The site on this Deinococcus cupin type-2 domain-containing protein posed an awkward chemical problem. Much of it consisted of acidic side chains and exposed loop backbone, groups that interact well with water. An antibody covering them has to replace the hydrogen bonds it displaces.

Target sequence: MNPAEVPPHPSPPAPCHARRMTQAKTYKVSRDETQHGKDSEHHLIAGYNSSMRLWHNEEPSDTADKTPRSHEYETLGYVISGQVELTVDGQTLTLSAGDSYRVPKGAEHVFRVTETLTAVEVTTPATNK

Starting antibody Fv: VH: QVQLQESGPGLVKPSETLSLTCTVSGFSSKYNYAHWVRQAPGKGLEWLGVIYNKGRTKYNTPFTSRLTISVDTSKNQFSLKLSSVTAADTAVYYCARVNSNAFAHWGQGTLVTVSS VL: EIVLTQSPDFQSVTPKEKVTITCRASQSTWGSVHWYQQKPDQSPKLLIKHTSHLASGIPSRFSGSGSGTDFTLTINSLEAEDAATYYCQQKYSYPRTFGQGTKLEIK

The two are predicted to dock like this:
């Protein structure tokens, strides 16, 4: 590495709690240090404008039908392994390994895991902090 | 809320096939699945296998040649068959289902004794 | 397969004491284990999911923590009804595996 090249540290955005400052100075989150959401999602790295989460070995679950949801963020996802059905904008799409997907901000949607799923998602704006 | 009930013969002779059913009620999605877990007397929990939507199965390695898990979706019933049993297969057998990736729903279990 | 080793195997405990049970995985579980309680002649009962999240209806005296390969279950101010065997369980890979169990008895 050229000693004269020092990566700039991101500036903190408008007033925010301590978690925002930690993310501004954090450049790696180890898989052994990930925090976990109530529904199994692994909170990966986050920036000012986006955050990343992992669904690891998500099983088909006991919910009869999932209630449609909508969020104040857009999700971009990529299926690493397994299979999930996404219902969005009146369409039901089967997503398998190698597929990418998008849930627009505000869009009502349902995910239904049909085979043990591992998928990574990025949200904009950031959500996991 | 989901309820599970295991049933089957309590006594099975060595070398024969152990056969159990798990009936699920209180009802869940049209995707039917179940895990099977057993516990030998005085011992810990041993995961046996799972059946998923479309009938795909995964079995714990020691059981791959002897274990069959199947589903009858019209009856919300899951079956476990374990062939060529020995006294080592004496255990309480549980069926279980997942919520948020954890075994949140367990049947009450059924003891199967393998003896001559 | 991932082997989970719990410690201790057995512990005799006094009510109102703090009890800690450990679970060590043979390889990283990406920081996620589940804990179950099993009372004599009963089915296992989910206590804690995803290392630290209490299952519905579980008293707040139970808590969990850990990451990587090292996890703990803590009972703050033990009650007599907590006499049971406790199991950790990993979901990272197949086969699903459980720790060998930790039996708590009341003095």
């Amino acid at each position: 590495m050229n000693p004269a090249e020092v990566p700039p540290h991101p500036s903190p955005p408008a007033p925010c709690h301590a978690r925002r400052m930690t993310q501004a100075k954090t450049y790696k989150v180890s898989r052994d240090e990930t925090q976990h959401g109530k529904d199994s999602e692994h909170h990966l790295i986050a920036g000012y404008n986006s955050s990343m989460r992992l669904w690891h070995n998500e099983e088909p679950s006991d919910t009869a039908d999932k209630t449609p949801r909508s969020h104040e963020y857009e999700t971009l996802g990529y299926v690493i392994s397994g299979q999930v059905e996404l219902t969005v904008d009146g369409q039901t799409l089967t997503l398998s390994a190698g597929d990418s997907y998008r849930v627009p901000k505000g869009a009502e949607h349902v995910f239904r895991v049909t085979e043990t799923l591992t998928a990574v998602e990025v949200t904009t704006p950031a959500t996991n902090k | 809320q989901v309820q599970l009930q295991e049933s089957g013969p309590g006594l099975v002779k060595p070398s024969e096939t152990l056969s159990l059913t798990c009936t699920v009620s209180g009802f869940s999605s049209k995707y039917n699945y179940a895990h099977w877990v057993r516990q030998a007397p005085g011992k810990g929990l041993e995961w046996l296998g799972v059946i998923y939507n479309k009938g795909r199965t995964k079995y714990n390695t020691p059981f791959t040649s002897r274990l069959t898990i199947s589903v009858d979706t019209s009856k919300n019933q899951f079956s476990l068959k374990l062939s060529s049993v020995t006294a080592a297969d004496t255990a309480v057998y549980y069926c279980a289902r997942v919520n948020s990736n954890a075994f949140a729903h367990w049947g009450q279990g059924t003891l199967v004794t393998v003896s001559s | 397969e991932i082997v989970l080793t719990q410690s201790p195997d057995f512990q005799s405990v006094t009510p109102k004491e703090k009890v800690t049970i450990t679970c060590r995985a043979s390889q990283s579980t990406w920081g996620s284990v589940h804990w179950y309680q099993q009372k004599p002649d009963q089915s296992p009962k989910l206590l804690i999911k995803h290392t630290s999240h209490l299952a519905s209806g579980i008293p707040s005296r139970f808590s969990g923590s850990g990451s990587g390969t090292d996890f703990t279950l803590t009972i703050n101010s033990l009650e007599a009804e907590d006499a049971a065997t406790y199991y950790c369980q990993q979901k990272y890979s197949y086969p699903r595996t459980f720790g060998q169990g930790t039996k708590l008895e009341i003095k």

Every structure and binding outcome described here was predicted by computer, not measured. Numbering is sequential along each chain. Antibody residues are marked VH or VL, and unmarked residues belong to the target.

At the start, VH R97 formed a salt bridge with D62, VL R96 formed another with E59, and VL W30 lay against R31, H42, L54 and H56.

## Design 1

VH S28T, VH Y33S and VL H53Y were expected to leave affinity about unchanged. VL Y53 added packing against H36, G37 and K38, but the small VH S33 gave up tyrosine's hold on P60 through D62. VH residue 28 only grazed A64 either way. Gain and loss may have cancelled, and the starting antibody remained the working design.

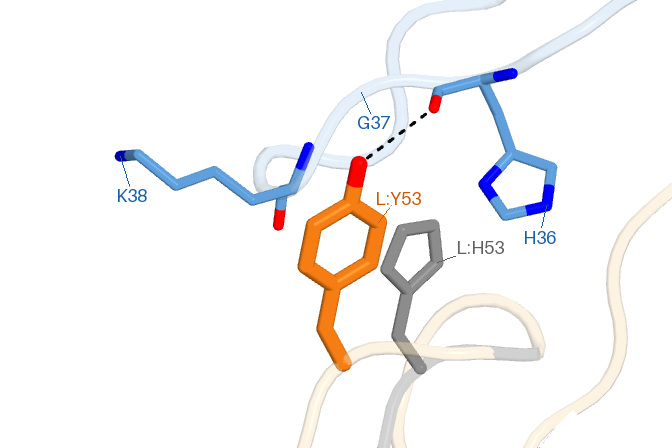
VL H53Y beside H36, G37 and K38, with the old side chain gray, the new one orange and target residues blue. Only one of the repeated predictions is pictured each time, with dashes for its possible hydrogen bonds; the text follows the consensus of the predictions, so the two can differ.

## Design 2

With VH Y52L and VL W30Y, binding was about as likely as before, by the model. Leucine, lacking a hydroxyl, lost the hydrogen bonds to E59 and T116, although VH H35 gained one to E59. VL Y30 reproduced tryptophan's contacts. Neither mutation was kept.

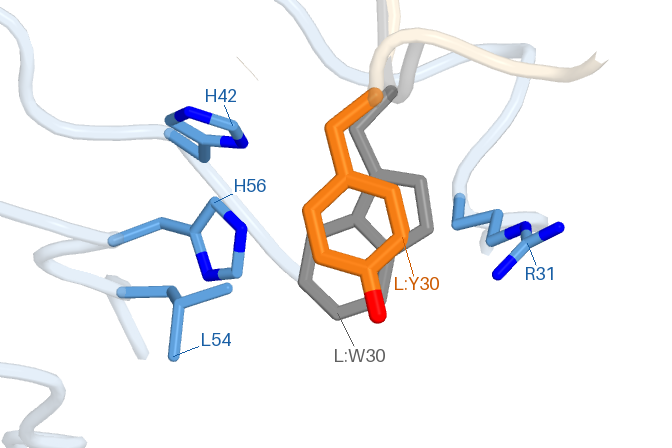
VL W30Y among R31, H42, L54 and H56, with the old binder overlaid on the new pose.

## Design 3

VH N32F, VH S100H and VL H53Y were together expected to help. Where serine had merely brushed K38, VH H100 rested against T63 and bonded through its backbone to S61. VL Y53 traded a hydrogen bond to the H36 backbone for packing against G37 and K38, while VH F32 made no lasting contact. No single mutation could be credited, and all three entered the working design.

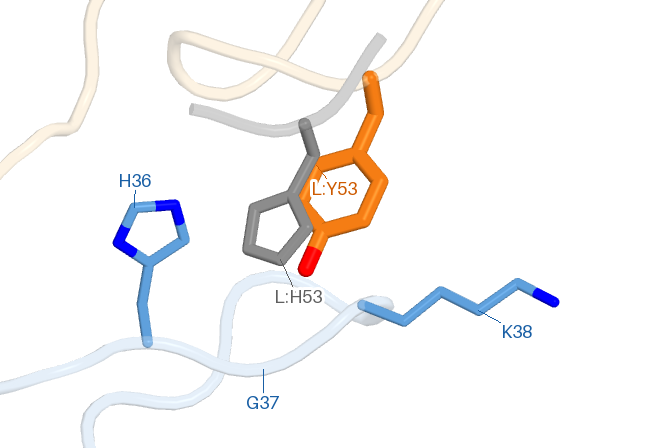
VL H53Y near H36, G37 and K38.

## Design 4

The pair VH F27H and VH Y52Q was expected to enhance affinity. Glutamine kept tyrosine's hydrogen bond to T116 but released E59 and P60. VH H35 now bonded to E59, and VH H100 to the D39 backbone. VH residue 27 had no stable contact before or after. The slimmer glutamine may have let its neighbours settle, and both mutations were carried forward.

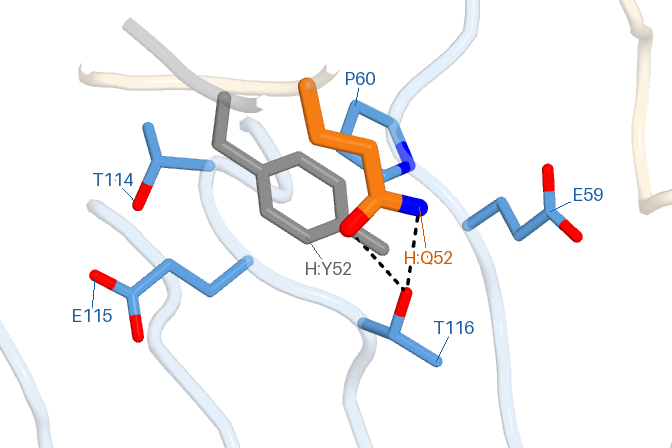
VH Y52Q beside E59, P60 and T116.

## Design 5

VH K30T, VH K54S and VH H100S were expected neither to help nor to hurt. The first two positions had little or no contact to lose. VH S100 lost histidine's contacts with D39, S40 and E58, but VH Y33 gained others with E59 and T116, perhaps compensating. The working design stood.

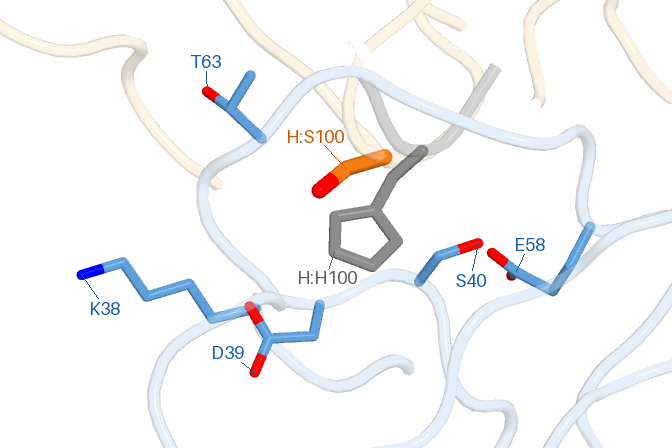
VH H100S near D39, S40 and E58.

## Design 6

VH Q52Y, VH N53Y and VH K54S made the antibody less likely to bind, by the model. The restored VH Y52 bonded to E59, while VH H35 lost its own bond there. VH Y53 forfeited asparagine's hydrogen bond to the T114 backbone, and VH residue 54 stayed peripheral. Two bulky rings may have disturbed this polar network, and the set was dropped.

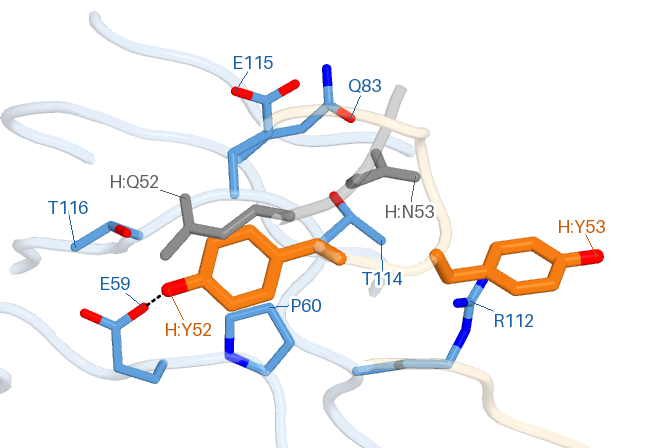
VH Q52Y and VH N53Y facing E59, P60, R112 and T114.

## Design 7

Combining VH Y33T, VH A34V and VL T29I was expected to enhance affinity. Tyrosine had bonded to the backbone of S61 and D62. Threonine instead sat against E59 and hydrogen-bonded to the P60 backbone, while VH Y31 gained a main-chain bond with D62. The shorter side chain plausibly let the two backbones approach. The other two mutations made no steady contact but could have acted indirectly. All three joined the working design.

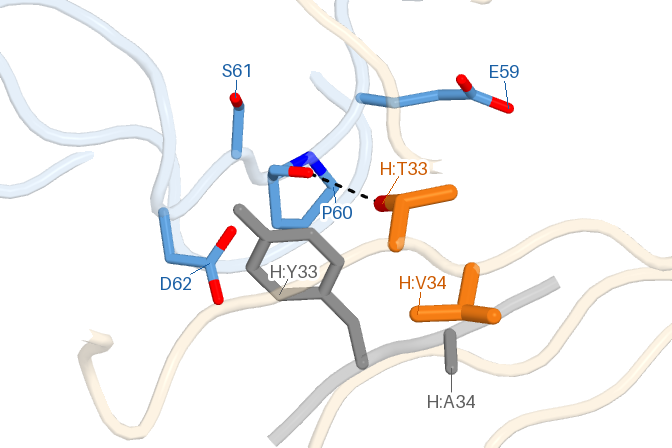
VH Y33T and VH A34V with E59, P60, S61 and D62.

## Design 8

VH H105D, VL S28H and VL W30Y were expected to hurt. VH D105 lost histidine's contact with T63 and added negative charge against an acidic site. VL H28 preserved the bond to D32, but VL Y30 no longer reached L54 or H56. Since that tyrosine had been tolerated in design 2, its effect may have depended on context. None was retained.

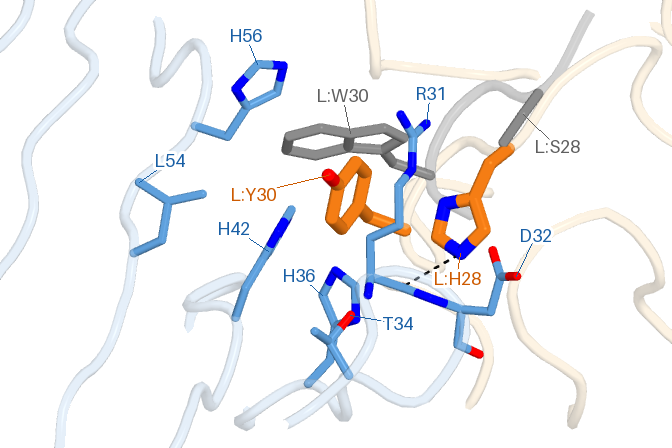
VL W30Y and VL S28H beside R31, D32, H42, L54 and H56.

## Design 9

VH Y31R, VH F32H and VL S28M were expected to reduce affinity sharply. Tyrosine had bonded to E85 and lain against R112 and T114. Arginine touched only D62, possibly repelled by R112. VH H32 still contacted D62, while VL M28 lost serine's hydrogen bond to D32. The working design was unchanged.

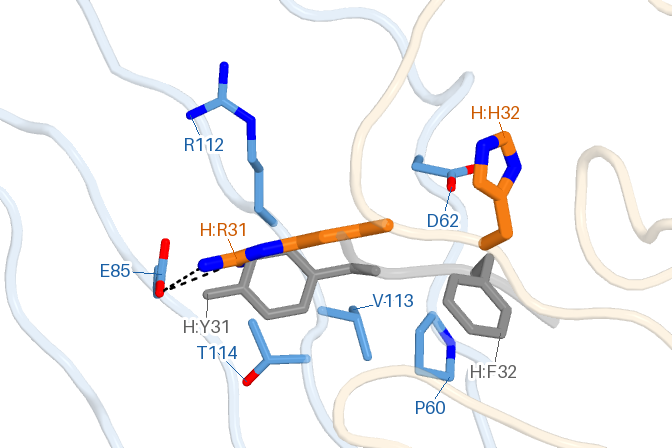
VH Y31R and VH F32H near D62, E85, R112 and T114.

## Design 10

With VH H35E and VL W30H, the antibody was far less likely to bind, by the model. Glutamate replaced a hydrogen bond to E59 with a nearby like charge. The smaller VL H30 bonded to D32 but abandoned H42, L54 and H56. Either repulsion or lost packing could have been costly, and both mutations were discarded.

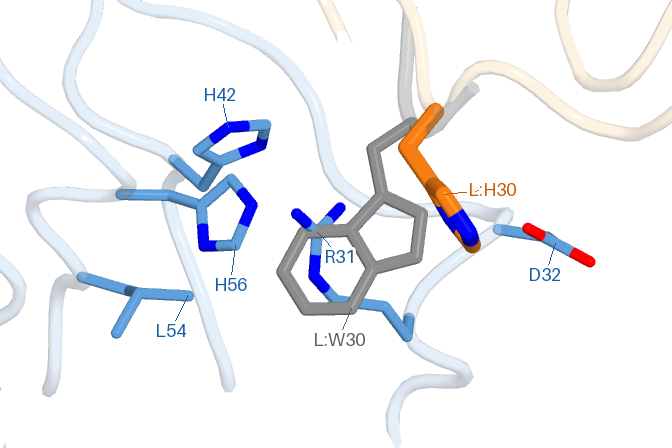
VL W30H among R31, D32, H42, L54 and H56.

## Design 11

VH F32R, VH N99P and VL Y94H were expected to hurt badly. VH F32 had by now settled against D62, which arginine scarcely reached despite its complementary charge. VL H94 kept the bond to E59, and proline, though peripheral, may have strained its loop. VH Y31 also lost its bonds to D62 and E85, suggesting wider displacement. Nothing was carried forward.

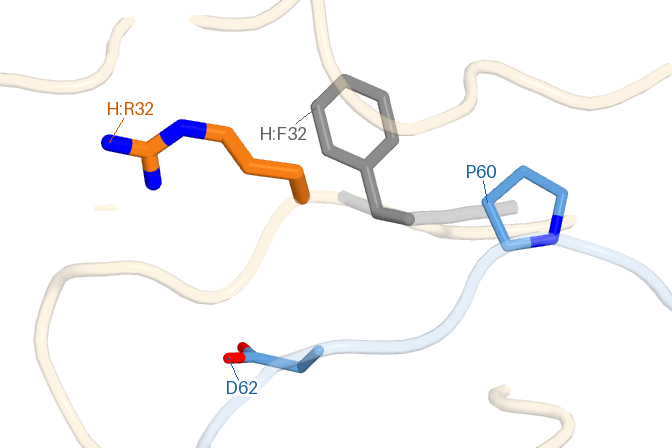
VH F32R beside P60 and D62.

## Design 12

For VH Q52Y, VH K54S and VH H100G, a large reduction in affinity was expected. Tyrosine added a bond to E59 and serine remained marginal, but glycine surrendered all contact with D39, S40 and E58. VH Y31 again let go of E85. Serine had been tolerated at VH position 100, so glycine's flexibility or the returning tyrosine may have mattered more than losing histidine. The set was rejected.

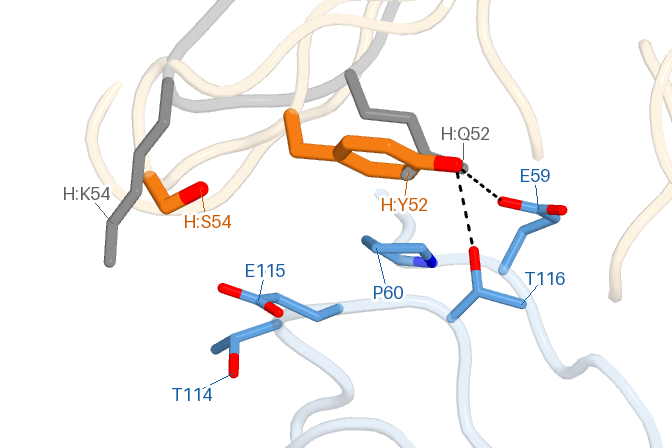
VH Q52Y and VH K54S near E59, P60, E115 and T116.

## Design 13

VH R56N, VH R97G and VL H50R were expected to reduce affinity. VL R50 added hydrogen bonds to the G37 and K38 backbone. However, VH N56 lost arginine's contacts with T114 and E115, and VH G97 erased the salt bridge to D62. The losses apparently outweighed the gain, so the working design stood.

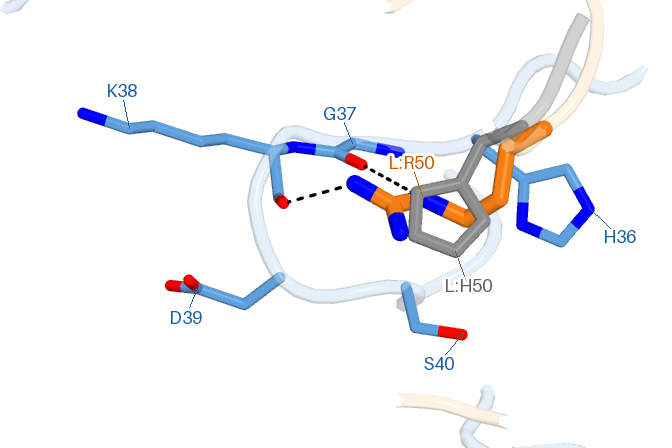
VL H50R along H36, G37, K38 and S40.

## Design 14

VH N101Y and VL Y53Q left the antibody less likely to bind, by the model. Asparagine's compact amide had bonded to the backbone of N57 and E59, whereas tyrosine only leaned on S40. VL Q53 bonded to the G37 backbone but lost the ring's packing across H36 through K38. Either loss could have contributed, and neither mutation was kept.

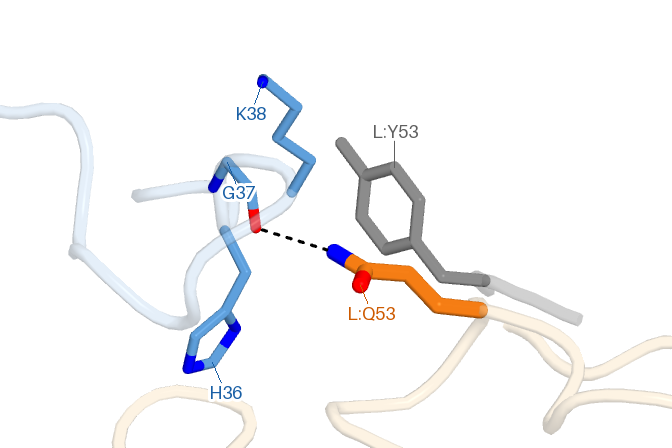
VL Y53Q beside H36, G37 and K38.

## Design 15

VH Y31W, VH F32V and VH T33E were expected to hurt severely. Tryptophan still covered R112 and T114 but lost the bonds to E85 and D62, while valine maintained contact with D62. Glutamate gave up threonine's bonds to the P60 backbone and placed a probably repulsive carboxylate beside E59. These mutations were dropped.

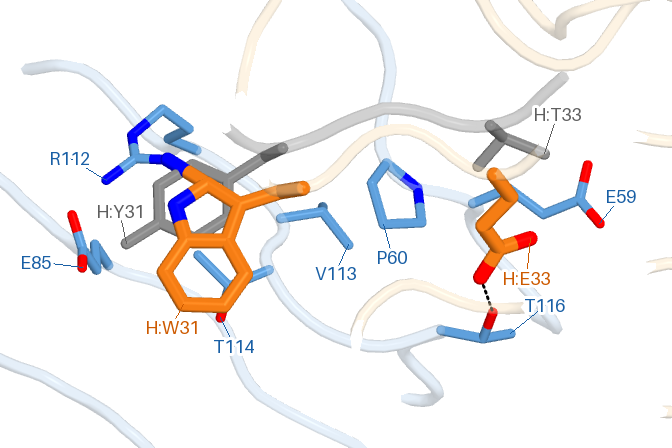
VH Y31W and VH T33E facing E59, P60, E85, R112 and T114.

## The final design

Design 7 was the best overall and, by the model, far more likely to bind than the starting antibody, with a confidently predicted interface. It carried F27H, N32F, Y33T, A34V, Y52Q and S100H in VH, and T29I and H53Y in VL.

Final sequences: VH: QVQLQESGPGLVKPSETLSLTCTVSGHSSKYFTVHWVRQAPGKGLEWLGVIQNKGRTKYNTPFTSRLTISVDTSKNQFSLKLSSVTAADTAVYYCARVNHNAFAHWGQGTLVTVSS VL: EIVLTQSPDFQSVTPKEKVTITCRASQSIWGSVHWYQQKPDQSPKLLIKHTSYLASGIPSRFSGSGSGTDFTLTINSLEAEDAATYYCQQKYSYPRTFGQGTKLEIK

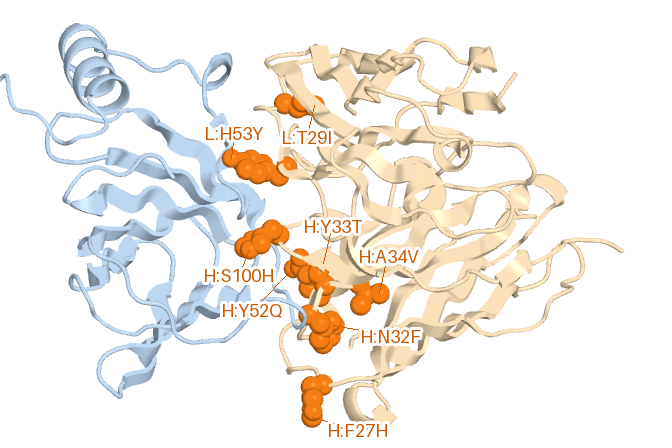
The final complex, with the target pale blue, the binder pale orange and side chains changed from the start as orange spheres.

## What the target wanted

Because mutations came in groups, preferences at single positions remain inferences. The predictions favored positive charges and hydrogen-bond donors around the acidic loop: VL R96, VL Y94 and VH H35 at E59, and VH R97 at D62. They favored modest polar side chains nearby, namely VH T33, VH Q52 and VH N101.

Aromatic rings carried the flanks, with VH Y31 on E85, R112 and T114, VL W30 spanning R31, H42, L54 and H56, and VL Y53 over H36 through K38. The predictions disfavored designs that put carboxylates beside E59, dislodged VH Y31, removed the interface arginines of VH, or exchanged backbone-binding asparagines for bulky rings.